Redesigning a Three-Helix Minibinder Against Shikimate Kinase

The target was shikimate kinase from the Terrabacteria group, an enzyme that uses ATP to phosphorylate shikimate on the route to aromatic amino acids. The binder was a 71-residue helical minibinder. Every structure and every binding effect described here was computed, and none was measured.

Target sequence: MSVLNSTILSKAIILVTGMSGTGKSSVLAELARRGHQTIDTDYDGWSELLEDLGQVWREDRIDALINEHNLGALFISGTVSNQWKFYPRFNAIVLLSAPLEVILERVATRKTNDYGKTTEQREEIINYFKTVEPLLRSGATFEIDTRKPIEQVATELELIITHPGIETI

Starting binder sequence: NDRKKKLIKKLEKMLKKAEKILEKLDKDDDDDDEEIKFIKFFIKFFIAFKKLFIPSIASGNSDSIYKAFRD

Structure prediction before any mutation:
Amino acid sequence: MSVLNSTILSKAIILVTGMSGTGKSSVLAELARRGHQTIDTDYDGWSELLEDLGQVWREDRIDALINEHNLGALFISGTVSNQWKFYPRFNAIVLLSAPLEVILERVATRKTNDYGKTTEQREEIINYFKTVEPLLRSGATFEIDTRKPIEQVATELELIITHPGIETI
Amino acid sequence: NDRKKKLIKKLEKMLKKAEKILEKLDKDDDDDDEEIKFIKFFIKFFIAFKKLFIPSIASGNSDSIYKAFRD
Repeated sequence: MSVLNSTILSKAIILVTGMSGTGKSSVLAELARRGHQTIDTDYDGWSELLEDLGQVWREDRIDALINEHNLGALFISGTVSNQWKFYPRFNAIVLLSAPLEVILERVATRKTNDYGKTTEQREEIINYFKTVEPLLRSGATFEIDTRKPIEQVATELELIITHPGIETI
Repeated sequence: NDRKKKLIKKLEKMLKKAEKILEKLDKDDDDDDEEIKFIKFFIKFFIAFKKLFIPSIASGNSDSIYKAFRD
């Protein structure tokens, strides 16, 4: 209990996960601007596409990243098929979410990612909200609705790293 | 094409095995066991993602489907 008071520097590794359009990359960019260590696993060679497993983290790189982290918060973002293997290594697993209709609107209007613009891709998003997001929710230790400014979402993530009782496995 | 058919058959076989394991774990629970809860979670994770991949491989859209989880 005393080890988690607000003045003690702690080591925390936080997974930020969720469907496309929930704001994962935007939130990580804000956390990086605040000076936190961030790894967006959609980029920079953290993931690879395997024929029979789809998009997966490069496990040796993720393992090394976690083993080498020793001070402060590390925010890792991603949604990949092998992320479950690392869940025991995270201090928190945070689901970013928004209602389906909000996600569909964000995806249709954003300029940063081409996915979700066609009728077929919109149907895929709807299917994945029905089939994957409930599973992500069941494995999450926290959930943040992203219908608020990205700065507030980032602040809520920072509060998680100061919360007493977060336990590493 | 034979390569796609072989991969789909392999994935369907893996899905059937995973579903049988999950069914056994559901029947056998006195399920406050945290290890059993985690095992069920990862089997469900495996099933969910494999079910997405089979239609995507068959249709040739496998490269685009992963963008549904980016950003």

The target site combined several surfaces. A glycine-rich loop (G18 to G23) ran into K24 and S25. Beside it lay acidic residues, D40, D42, E51 and D52, and a loop carrying N113, D114 and Y115. A greasy, partly aromatic surface was formed by W84, Y87, P88, Y128, V132, L135 and L136, with E120 and E124 on a nearby helix.

In the starting model, the binder's helix 1 set R3 and K10 against E51 and D52. Helix 2 laid a row of phenylalanines, F38, F41, F42, F45, F49 and F53, along the greasy surface. Helix 3 and the C-terminal tail, from I65 to D71, reached the glycine-rich loop and its surroundings. This design was the first current lead.

1. The first mutant carried A68M, in helix 3. A68 paired backbone to backbone with target S20 and touched Y115 and Y128. The calculation saw essentially no change, and the current lead stayed in place. M68 kept only the contact with Y128, while binder K67 gained a salt bridge with D114 and R70 a contact with Y43. These gains may have offset what the larger side chain lost.

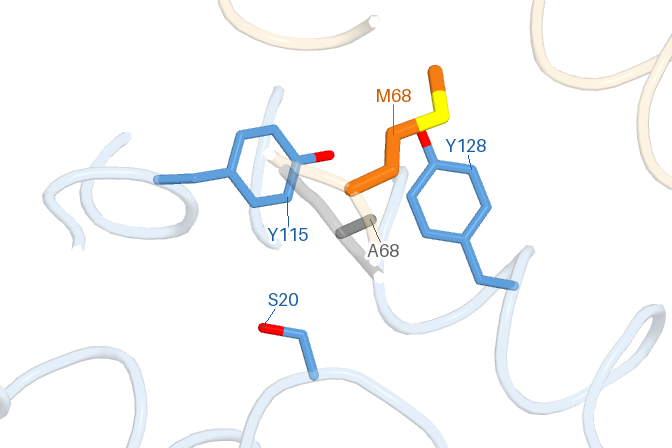
Close-up of A68M, with the old side chain in gray, the new one in orange and target residues S20, Y115 and Y128 in blue. The close-ups each come from a single predicted structure, whose polar contacts are dashed; the description keeps to bonds found in a majority of the models.

2. The next mutation, D71N, was in the C-terminal tail. D71 bonded with K24, S25, D42, Y43 and N113, yet its negative charge sat close to those of D40 and D42. The mutant scored about level with the current lead, which was kept. N71 held its hydrogen bonds to K24, S25, D42 and Y43 but lost the one to N113. Relief from like-charge repulsion may have paid for that loss.

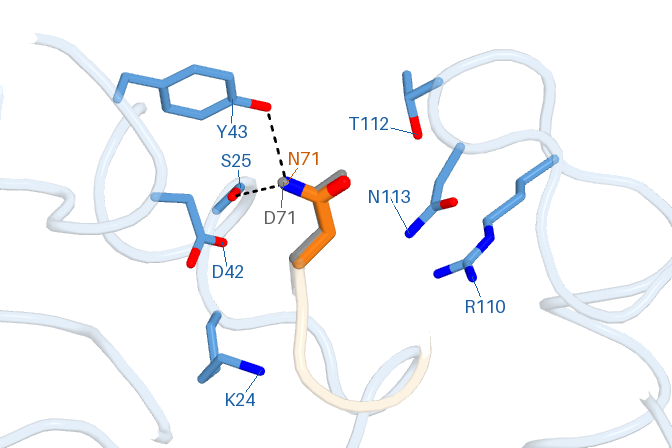
Close-up of D71N near target residues K24, S25, D42, Y43, R110, T112 and N113.

3. Two helix 2 mutations were made together, K44P + F53N. K44 made only marginal contact with L135, whereas F53 lay against L53 and G54. The double mutant was predicted to destabilize the complex, and the current lead was retained. Its modelled pose was too uncertain for contacts to be read. Proline tends to disrupt helices and asparagine gives up greasy surface, so either change could have contributed; the pair cannot be separated.

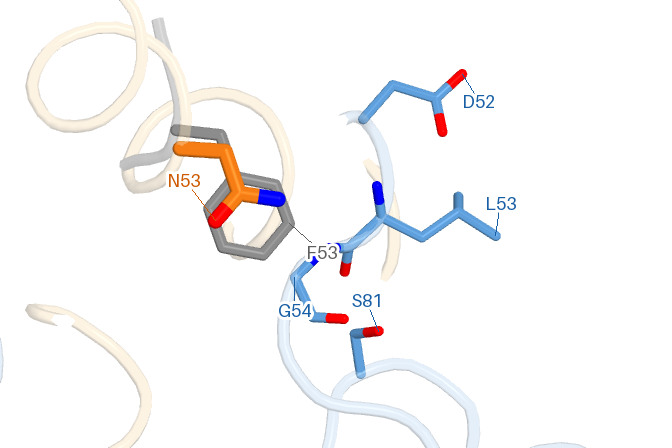
Close-up of F53N near target residues D52, L53, G54 and S81.

4. L52M exchanged one greasy side chain for another in helix 2, where L52 touched Y128 and V132. The calculation favored neither version, so the current lead was unchanged. M52 kept Y128 and lost V132. The similar hydrophobic character of the two residues probably explains the small effect.

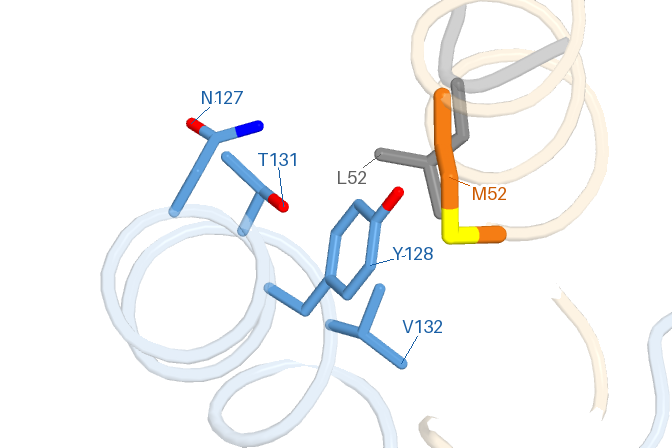
Close-up of L52M near target residues N127, Y128, T131 and V132.

5. F41W enlarged an aromatic residue in the middle of helix 2. F41 rested on W84, Y87, L135 and G139. The predicted effect was neutral, and the current lead carried on. W41 still touched W84, Y87 and G139, and its side chain formed hydrogen bonds with S138 and the backbone of L135. The new polar contacts brought no predicted gain, and the contact list does not say why.

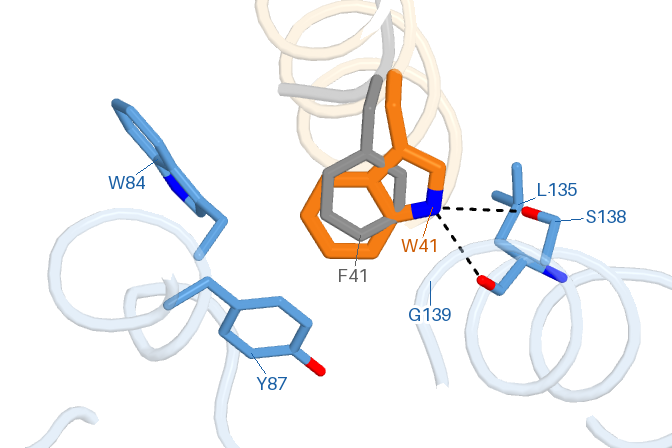
Close-up of F41W near target residues W84, Y87, L135, S138 and G139.

6. D63E + K67N joined a mutation in the loop before helix 3 to one within that helix. D63 came only marginally near L49, and K67 lay against Y115. Together they left the computed score about where it was, and the current lead remained. E63 and N67 kept the contacts of their predecessors. Elsewhere, F53 reached E51 and D52, S64 bonded to E124, and Y66 lost L49. The preserved local contacts fit a neutral result, though the two mutations were not tested apart.

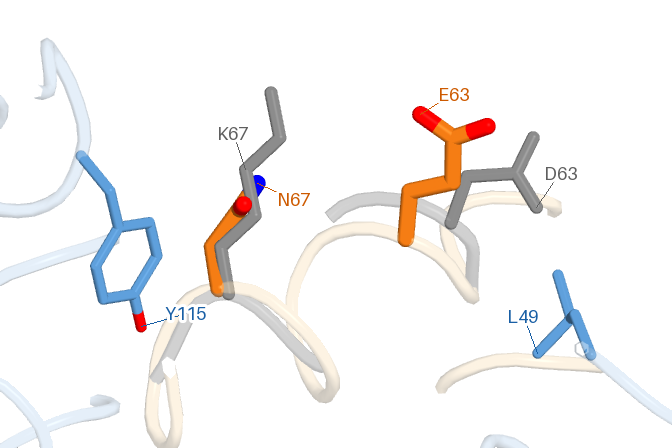
Close-up of K67N and D63E near target residues L49 and Y115.

7. F42N replaced an aromatic residue with a small polar one in helix 2. F42 had a single listed partner, W84. This mutant was neither favored nor disfavored by the calculation, and the current lead was kept. N42 still touched W84, and K44 moved into fuller contact with L135. With so few contacts at stake, the position may not depend on a greasy side chain.

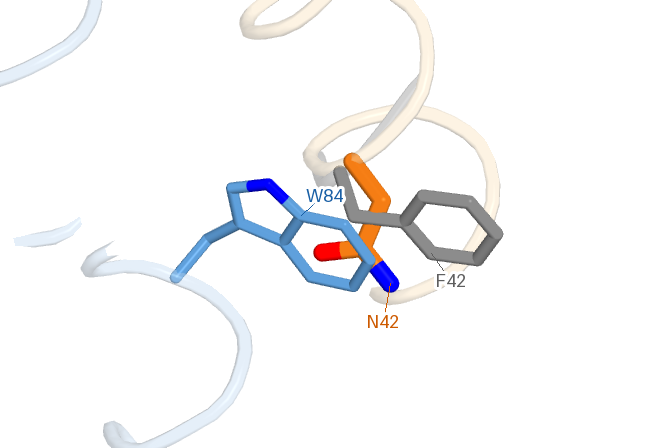
Close-up of F42N near target residue W84.

8. S62A + Y66H paired a loop mutation with one in helix 3. S62 had no steady target contact, while Y66 touched L49 and Q55. The pair was predicted to be neutral, leaving the current lead as it was. A62 made slight contact with L49, and H66 kept Q55 but lost L49. Binder K44 gained L135 as F41 lost it. The modest local changes agree with the level score, but the pair does not show what each mutation did.

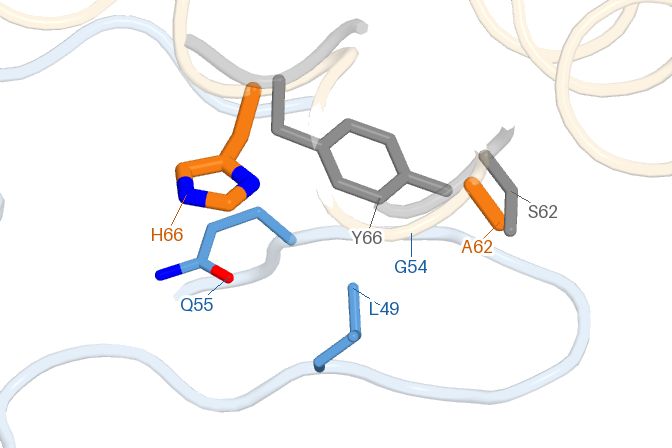
Close-up of Y66H and S62A near target residues L49, G54 and Q55.

9. F42W returned to the helix 2 position facing W84, this time with a larger aromatic ring. The mutant scored neither clearly above nor clearly below the current lead, which was not replaced. W42 kept the contact with W84, and K44 again gained L135. The extra aromatic surface found no additional listed partner, which may be why it brought no predicted benefit.

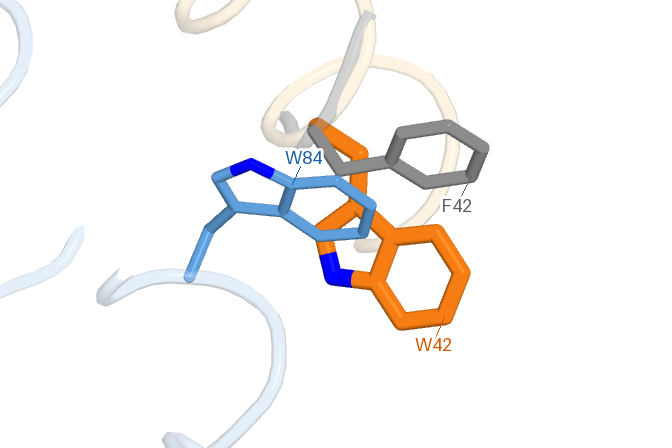
Close-up of F42W near target residue W84.

10. Y66H was then made alone. As before, Y66 in helix 3 touched L49 and Q55. No meaningful gain or loss was predicted, and the current lead stood. H66 kept Q55 and gave up L49. A smaller aromatic ring that still reached Q55 seems to have been an adequate substitute.

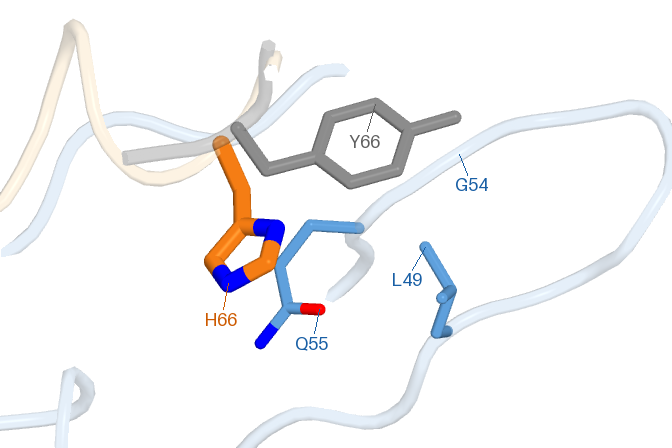
Close-up of Y66H, made alone, near target residues L49, G54 and Q55.

11. K44F placed a phenylalanine in helix 2, where K44 made only marginal contact with L135. The mutant scored below the current lead and was not carried forward. Its model gave no reliable placement for the new side chain, so no replacement contacts can be described. The mutation exchanged a charged residue for a greasy one on a helix already rich in phenylalanine, and this may have made the intended arrangement less distinct.

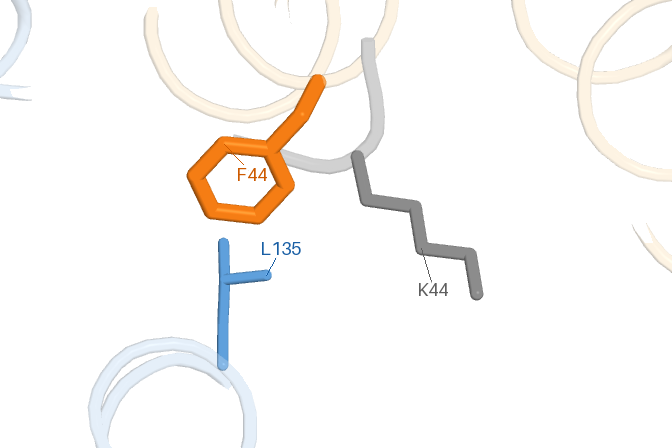
Close-up of K44F, with the mutant laid onto the earlier design's pose, near target residue L135.

12. F42Y kept the aromatic ring facing W84 and added a hydroxyl group. The prediction was again flat, and the current lead was unchanged. Y42 still touched W84, and R70 gained a contact with Y43. The hydroxyl had no listed hydrogen-bond partner on the target, which is consistent with the absence of a predicted gain.

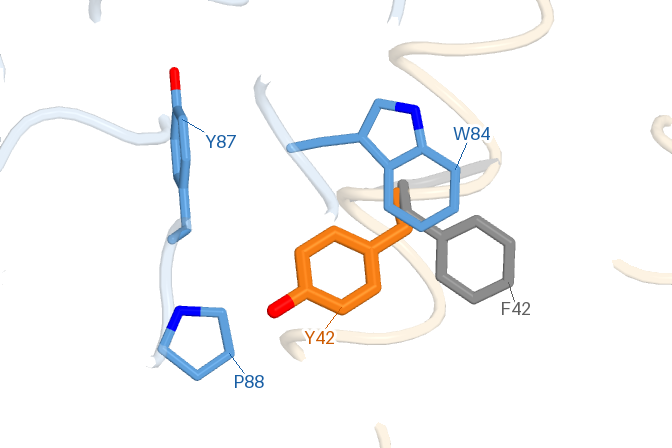
Close-up of F42Y near target residues W84, Y87 and P88.

13. K50Q removed a positive charge from helix 2. The side chain of K50 made a hydrogen bond to the backbone of D52. This mutant scored far above the current lead and became the new one. Q50 kept the same hydrogen bond, F53 gained E51 and D52, K67 gained a salt bridge with D114, and Y66 lost L49. Similar shifts in F53 and K67 had accompanied neutral mutants, so they do not explain the size of the gain. A neutral side chain may simply have made the bond at a lower cost than a charged one.

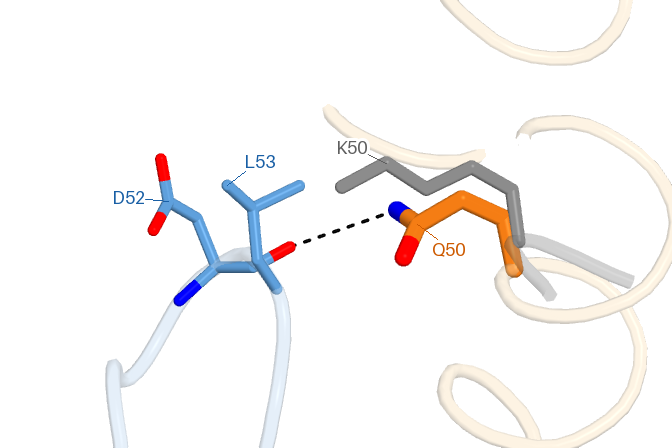
Close-up of K50Q near target residues D52 and L53.

14. S59K + R70A were built on the lead carrying K50Q. S59, in helix 2, had no steady target contact. R70, in the tail, touched D42 and Y43, and its backbone bonded to S20. The pair was predicted to stabilize the complex, a plain gain, and became the current lead. K59 formed salt bridges with E120 and E124, while A70 lost the side-chain contacts but kept the backbone bond. D71 also gained a backbone pairing with S25. The opposite charges around K59 offer a likely reason, but the two mutations were never separated.

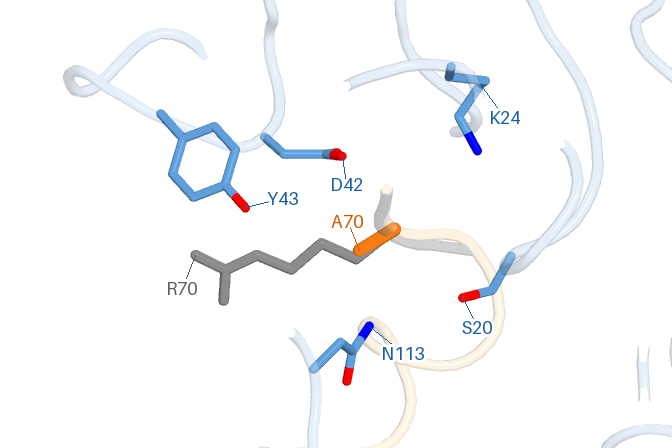
Close-up of R70A near target residues S20, K24, D42, Y43 and N113.

15. F69W enlarged an aromatic residue in helix 3. F69 touched M19, T79, Y128 and V132, and its backbone bonded to K24. The calculation strongly disfavored the mutant, predicting a large loss, and the current lead was retained. W69 kept the backbone bond, T79 and Y128 but lost M19 and V132. Nearby, K67 and A68 lost their backbone bonds to S20, and D71 lost its backbone pairing with K24. The bulkier ring probably did not fit the space that F69 had filled.

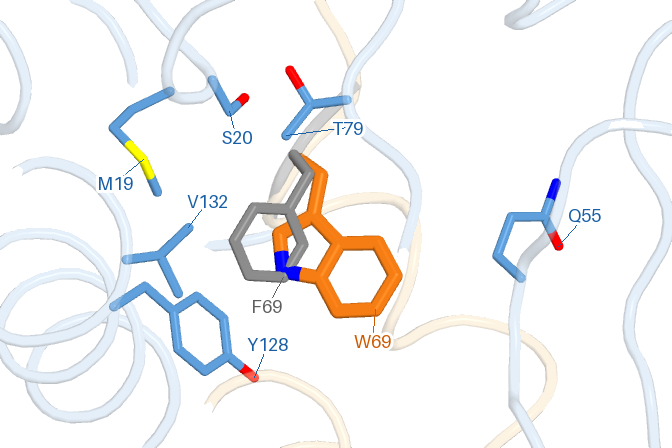
Close-up of F69W near target residues M19, S20, Q55, T79, Y128 and V132.

16. F42Q put a polar, uncharged side chain at the helix 2 position beside W84, on the lead carrying K50Q, S59K and R70A. A predicted gain followed, plain in size, and the mutant became the current lead. Q42 still touched W84, and no other contact change was listed. The contacts therefore do not explain the improvement.

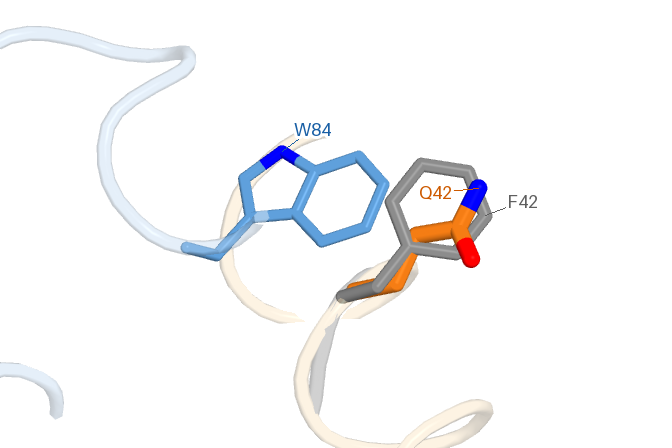
Close-up of F42Q near target residue W84.

The overall best design was this last mutant, which combined F42Q, K50Q, S59K and R70A. It scored far above the starting design, and its predicted interface was confident.

Final binder sequence: NDRKKKLIKKLEKMLKKAEKILEKLDKDDDDDDEEIKFIKFQIKFFIAFQKLFIPSIAKGNSDSIYKAFAD

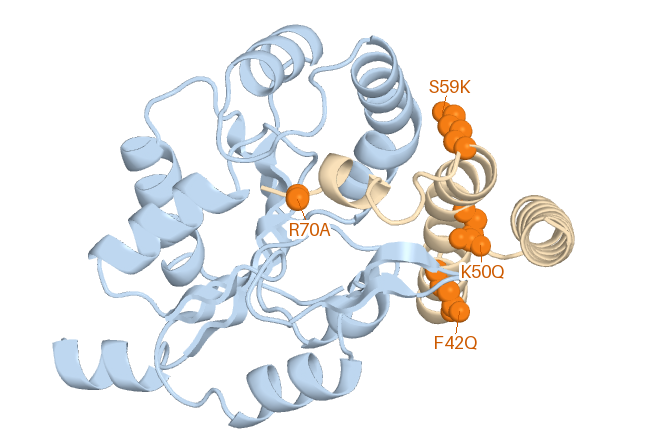
The whole final complex, with the target in pale blue, the binder in pale orange and the side chains that differ from the start shown as orange spheres.

The predictions favor a binder that covers this target's greasy surface with helix 2 and meets its glycine-rich loop with helix 3 and the tail. F41, F45 and F49 supplied hydrophobic contacts with W84, Y87, V132, L135 and neighboring residues. Of these, only F41 was tested, and tryptophan served about equally well there. L52 likewise tolerated methionine.

F69 called for closer fit: an aromatic residue suited its pocket, but the larger tryptophan was strongly disfavored. Around it, the backbone bonds of K67, A68, A70 and D71 to the loop and its surroundings appear worth preserving, although A68M lost one without a clear penalty. At position 71, aspartate and asparagine scored alike, so the negative charge does not seem essential.

Position 50 favored a neutral side chain able to hydrogen-bond to the backbone of D52, and glutamine gave the largest single predicted gain. Position 42 accepted asparagine, tryptophan and tyrosine without clear change. Glutamine did better, but on a later lead, so part of its advantage may depend on that background. At position 59, a positive charge facing E120 and E124 is a reasonable choice, though its benefit was seen only together with R70A.

The predictions advise against phenylalanine at position 44, and against combining K44P with F53N. More broadly, extra aromatic bulk or an added contact did not reliably improve the score. What this target appears to want is a well-fitted greasy core, intact backbone bonds near the glycine-rich loop, and polar or charged groups placed where the target can answer them.